# Side-chain substitutions in a minibinder against a Roadblock/LAMTOR2 protein

The target was a bacterial Roadblock/LAMTOR2 domain-containing protein. Its binding site comprised an exposed β-strand, the loops at either end and a neighboring, largely hydrophobic helical face.

Target sequence: MSDVVSATLSRLSRVPGVRSALIVDAEAGVPVASELGEGTSGEAVAALTASLFQRTERAARDAALGELGLLQLETDEGYVVVAGGRPLLVVVIADRDAQLGLIRLETDRAVEALR

Starting binder, 67 residues: MTRVRIRVEFTNGNVLVIDLDDGEASFESDRTAPAKILSANDDEVVFEVGGHTFRFNFDDNVLVRLQ

In silico complex, binder last:
């Protein structure tokens, strides 16, 4: 694992309320690296988030809406943030009471660091 | 546990928001692109933007595992 990838995951994982953070190969749908909370399957999350991002990216292109940069799912259970692009996606899973603004800031930093 | 909001953010600054609790879909900054929810159930949300269909699968393996 490169120093940049490891440092990025550590920073994301320290944000209060973050349960899991992953760096995902956007095309293959597999984790490159992860810091997982209990009960989180890194393989399942990577496959689902990459598939969702790819399908959304394709549909957005077909609809001429622009290039996809980030997906955010908000539920009573918490948040899932998927950001980035090729070749890597940053995935953050967080509790409902997490500081979403800080998660978003650190996610943006992570995407830039991994370019 | 049935409340779902999806934000789709584009690199040009546009943001599409789909709110299943309110039954609404819209762009935050550009109301000229029509958007609406076509269907929603436990497994997926289907919505339309500008005549194109989007399908989001909400299989419980990602969201339910937050506990």

All structures and effects on binding here are estimates from structure prediction, and none was measured.

At the start, the binder's first strand paired with the target's Gly69 to Glu74, while the binder's Phe10, Phe54 and Phe56 lay against the helical face and adjoining residues.

## Trial 1: V8M and G50K

With V8M and G50K, predicted binding suffered. Met8 reached the target's Thr56 and Leu68, where valine had met Leu71, and position 50 stayed out of contact. The binder's Arg5 lost its salt bridge to the target's Glu74, though neither substitution could be singled out as the cause.

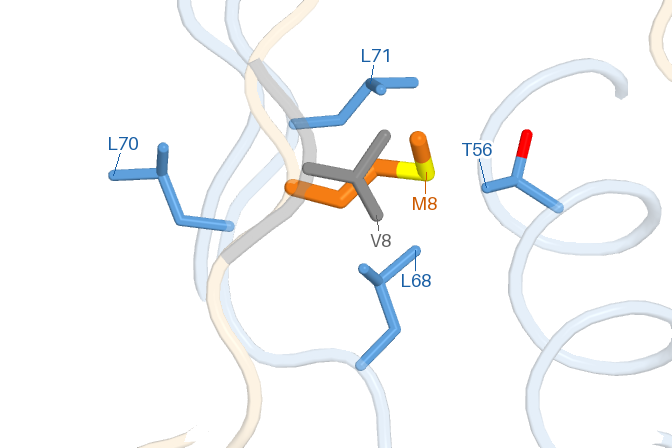
V8M beside the target's Thr56, Leu68, Leu70 and Leu71, with the old side chain gray, the new one orange and target residues blue. Throughout, dashed lines are the polar contacts of just the one model drawn; the text goes by what most predictions agree on, which may be fewer bonds.

## Trial 2: T2K and R3V

Against the starting design, the T2K and R3V variant was predicted to bind tighter, and it became the best design so far. Val3 gave up arginine's contact with the target's Asp76, but Lys2 formed backbone hydrogen bonds there, and the binder's Val4 paired with the target's Glu74. Longer strand pairing probably explained the gain.

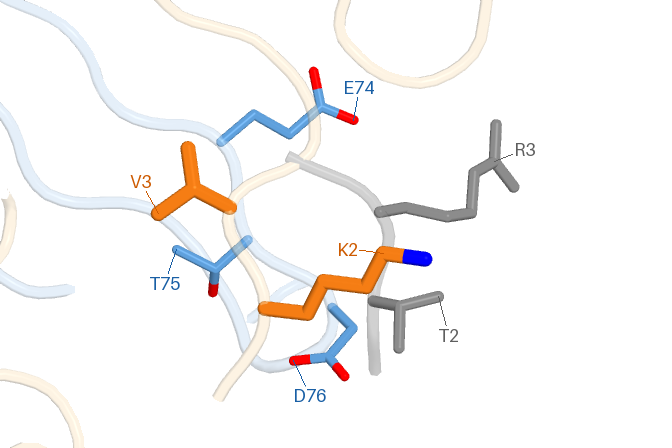
T2K and R3V with the target's Glu74, Thr75 and Asp76.

## Trial 3: K2E and Q67A

In silico, K2E with Q67A looked like a large downgrade. Glu2 kept the backbone bonds but brought negative charge close to the target's Asp76. Ala67 lost glutamine's hydrogen bond to the target's Glu77, and the binder shifted.

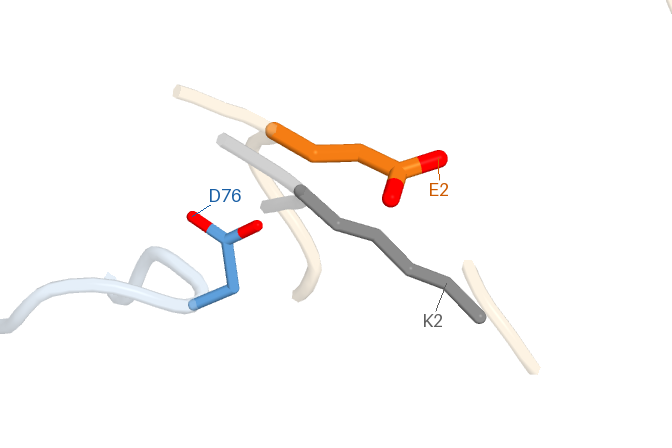
K2E beside the target's Asp76.

## Trial 4: L66I and Q67A

For L66I with Q67A, computed affinity declined sharply. Leu66 had rested on the target's Val45 and Ile93, and Gln67 on its Glu77. Neither replacement held a steady contact and the binder moved, suggesting that this tail helped position it.

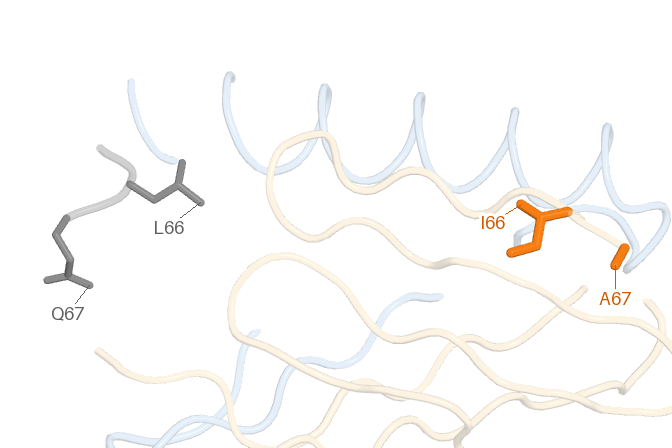
L66I and Q67A, with the old binder laid onto the new pose and no target residue close enough to draw.

## Trial 5: R5P and L66Y

With R5P and L66Y, predicted binding suffered badly. The model could not place the binder reliably. Proline lacks a backbone NH and plausibly broke the pairing Arg5 had made with the target's Glu74, although the bulkier Tyr66 may also have interfered.

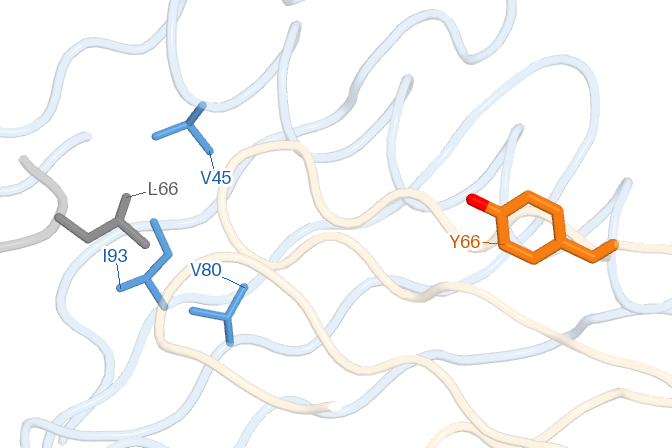
L66Y laid onto the earlier design's pose, near the target's Val45, Val80 and Ile93.

## Trial 6: L63F and V64E

The L63F and V64E variant was expected to bind tighter than the best design so far, and replaced it. Leu63 had touched the target's Leu48, whereas Phe63 lay against its Thr56. Glu64 grazed the target's Ala59, where valine had made no steady contact. An aromatic ring may have covered the helix better, but the two substitutions were not separated.

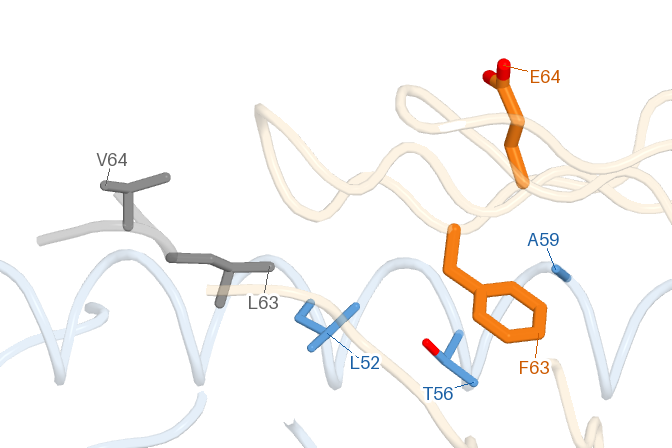
L63F and V64E near the target's Leu52, Thr56 and Ala59, with the old binder laid onto the new pose.

## Trial 7: V4Y and R65N

Modelling marked V4Y with R65N as a major downgrade. Tyr4 kept the backbone pairing, its side chain trading the target's Glu74 for Asp76. The binder's Arg65 had stretched over the target's Ala59, Asp62 and Ala63, which the shorter asparagine only brushed. That thinner coverage may have contributed.

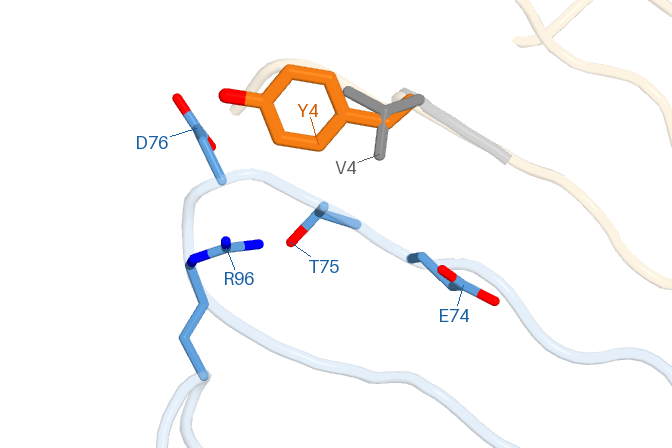
V4Y with the target's Glu74, Thr75, Asp76 and Arg96.

## Trial 8: N12L and R65I

For N12L with R65I, predicted affinity fell steeply. Leu12, like asparagine, only skimmed the target's Leu65 and Gly66, while Ile65 lost arginine's contact with the target's Ala59. The binder's Asn14 and Phe56 also lost contacts, so the damage may have been distributed.

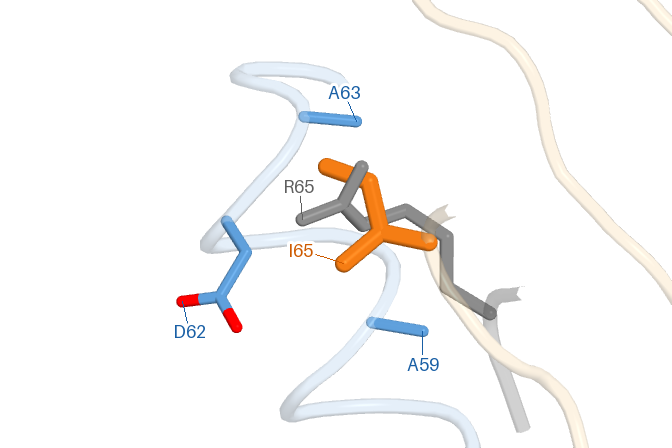
R65I with the target's Ala59, Asp62 and Ala63.

## Trial 9: V4R and V8M

With V4R and V8M, predicted binding improved, and both were carried forward. Arg4 kept the backbone pairing and reached the target's acidic Asp76, despite the like charge of its nearby Arg96. Met8 settled against the target's Thr56 and Leu68, which valine had only grazed, and the binder's Asn61 gained a hydrogen bond to the backbone of the target's Leu48. Since V8M had also appeared in trial 1, its value may have depended on the accompanying residues.

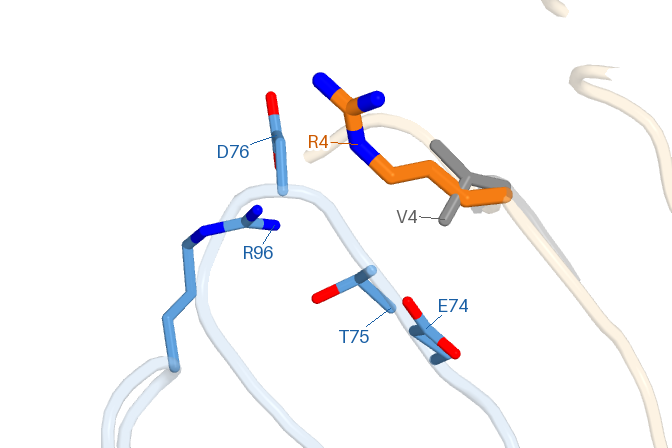
V4R with the target's Glu74, Thr75, Asp76 and Arg96.

## Trial 10: E9D and N61I

The E9D and N61I variant was predicted to bind more weakly than the best design so far. Asp9 kept the strand pairing but lost the salt bridge to the target's Arg104, presumably because it was one carbon shorter. Ile61 retained contact with the target's Leu52 but lost the hydrogen bond to its Leu48.

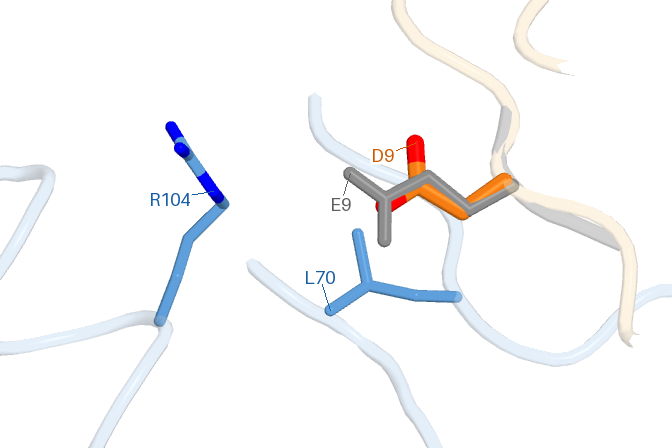
E9D with the target's Leu70 and Arg104.

## Trial 11: R5K and E9T

In silico, R5K with E9T looked like a downgrade. Lys5 reproduced arginine's contacts with the target's Glu74. Thr9 lost both the salt bridge to the target's Arg104 and the side-chain contact with its Leu70, making E9T the likelier cause.

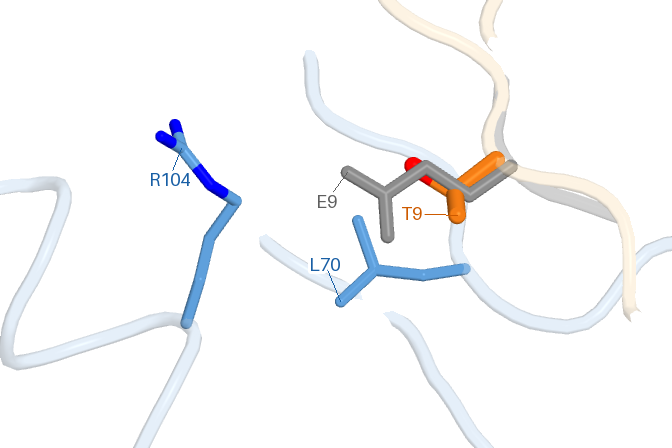
E9T with the target's Leu70 and Arg104.

## Trial 12: F27W and R65V

For F27W with R65V, computed affinity held about steady, and neither was kept. Trp27 met the target's Leu65 as phenylalanine had. Val65 retained only the target's Ala59 from arginine's three contacts, so a long, charged side chain did not seem essential there.

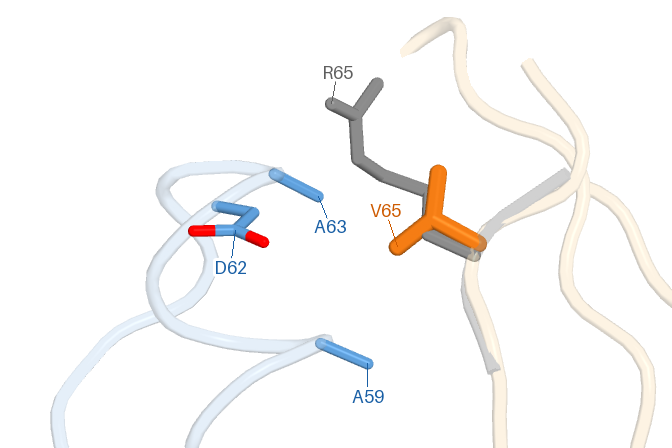
R65V with the target's Ala59, Asp62 and Ala63.

## Trial 13: K2N and F63E

With K2N and F63E, predicted binding suffered greatly. Asn2 still hydrogen-bonded to the target's Asp76. Glu63 gained a salt bridge to the target's Arg55 but abandoned its Thr56 and Ala59. An exposed ion pair was probably a poor exchange for the ring's nonpolar contact.

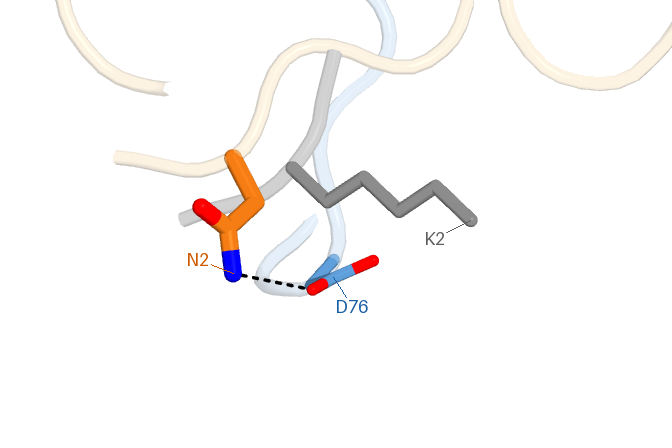
K2N beside the target's Asp76.

## Trial 14: I6M and M8I

The I6M and M8I variant was expected to bind less tightly than the best design so far. Met6 met the target's Leu73 just as isoleucine had. Ile8 only brushed the target's Thr56 and Leu68, much like the earlier valine, suggesting that β-branched side chains lacked the reach.

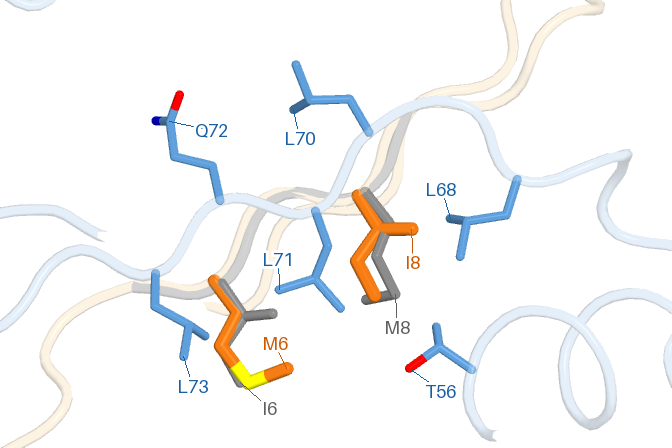
I6M and M8I with the target's Thr56, Leu68, Leu70, Leu71, Gln72 and Leu73.

## Trial 15: F27H and N61Y

Modelling made F27H with N61Y look like a wash, so neither was adopted. His27 loosened the contact with the target's Leu65. Tyr61 lost asparagine's hydrogen bond but lay against the target's Leu48 and Leu73, which perhaps compensated.

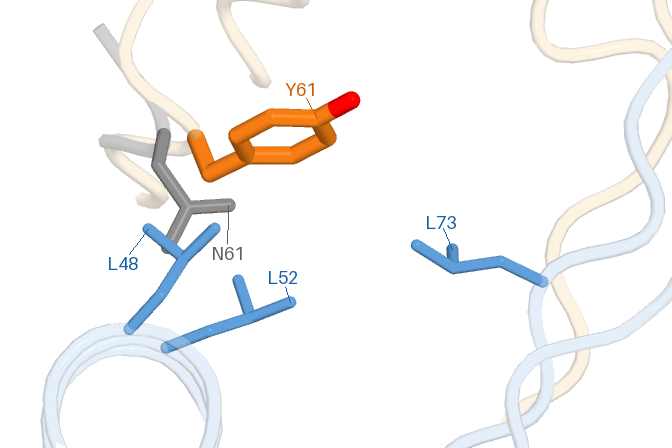
N61Y with the target's Leu48, Leu52 and Leu73.

## Trial 16: E9L and H52V

For E9L with H52V, predicted affinity dropped sharply. Val52 kept histidine's contact with the target's Ala63. Leu9 preserved the backbone pairing and the contact with the target's Leu70, but could form no salt bridge to its Arg104, again pointing to the value of glutamate.

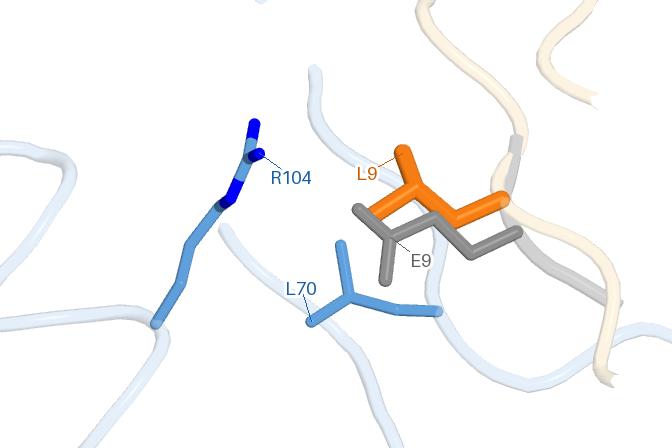
E9L with the target's Leu70 and Arg104.

## Trial 17: M8L and F63Y

With M8L and F63Y, computed binding suffered severely. Leu8 kept methionine's contacts and added the target's Leu71. Tyr63, however, left the target's Thr56 and Ala59 for its Ile93, and the binder shifted. The added hydroxyl may have suited the original position poorly.

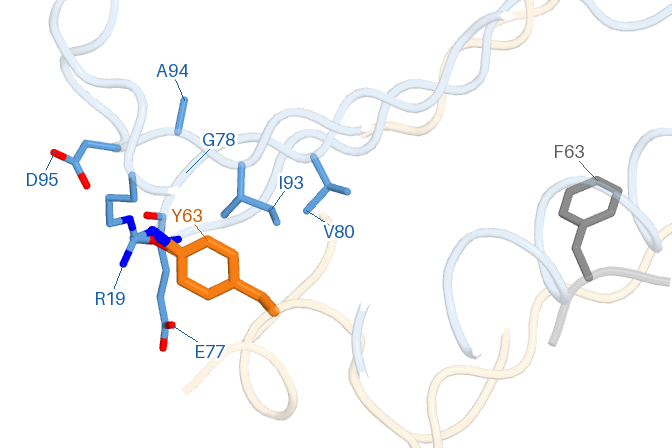
F63Y near target residues including Glu77, Val80 and Ile93, with the old binder laid onto the new pose.

## Trial 18: H52E and F63Y

The H52E and F63Y variant was predicted to bind far more weakly than the best design so far. Glu52 kept the contact with the target's Ala63 but brought a like charge near its Asp62. Tyr63 again left the helix, this time finding no steady partner.

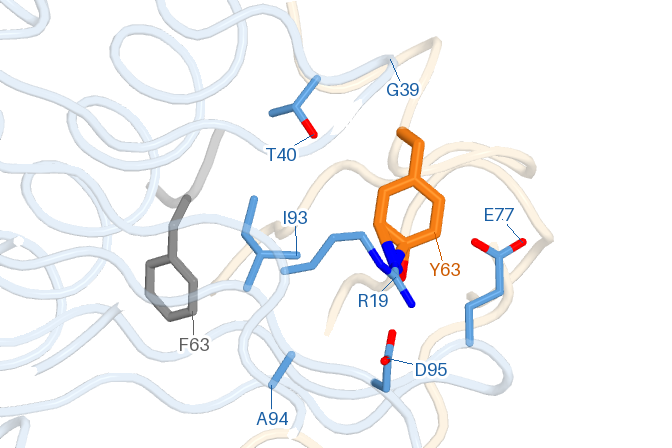
F63Y near target residues including Arg19, Glu77 and Ile93, with the old binder laid onto the new pose.

## Trial 19: K2E and F10M

In silico, K2E with F10M looked like a substantial downgrade. Glu2 again set a negative charge beside the target's Asp76. Met10 touched the same target residues as phenylalanine, Ala60 and Leu65 through Leu68, but the binder's Thr11 and Phe54 lost contacts nearby. Repulsion, the missing ring or both could have been responsible.

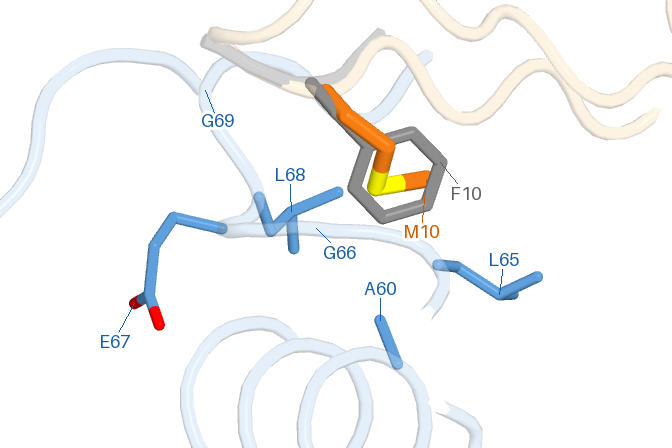
F10M with the target's Ala60, Leu65, Gly66, Glu67, Leu68 and Gly69.

## What this target wants from a binder

The best design overall came from trial 9 and carried T2K, R3V, V4R, V8M, L63F and V64E. It was predicted to bind far better than the starting design, with a confidently modelled interface.

Final sequence: MKVRRIRMEFTNGNVLVIDLDDGEASFESDRTAPAKILSANDDEVVFEVGGHTFRFNFDDNVFERLQ

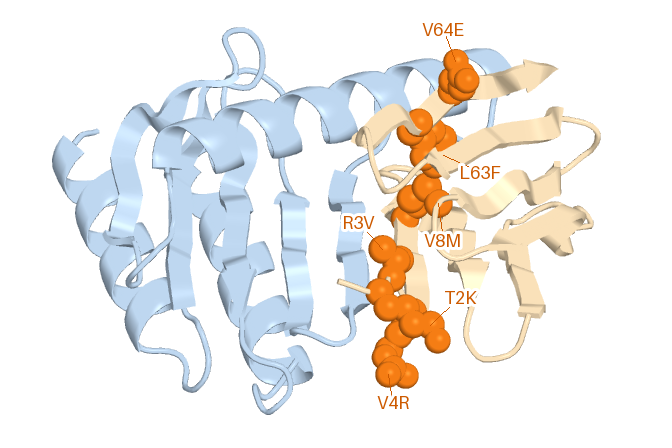
The final complex, with the target pale blue, the binder pale orange and side chains that differ from the start as orange spheres.

The predictions favored continuous backbone pairing between binder positions 2 to 11 and the target's Glu67 to Asp76. Along that stretch they favored the binder's Lys2 and Arg4 near the target's Asp76, and its Glu9 reaching the target's Arg104. Every replacement of Glu9 lost that salt bridge and accompanied weaker predicted binding.

Against the helical face and adjoining loop, they favored a long nonpolar side chain at binder position 8 and phenylalanine at 10 and 63, supported by the binder's Phe54 and Phe56. Binder positions 27, 61 and 65 each tolerated some change.

They disfavored proline in the pairing strand, acidic side chains beside the target's Asp76 or Asp62, and tyrosine or glutamate at binder position 63. Because substitutions always came in pairs, these preferences remain inferences, strongest where a pattern recurred.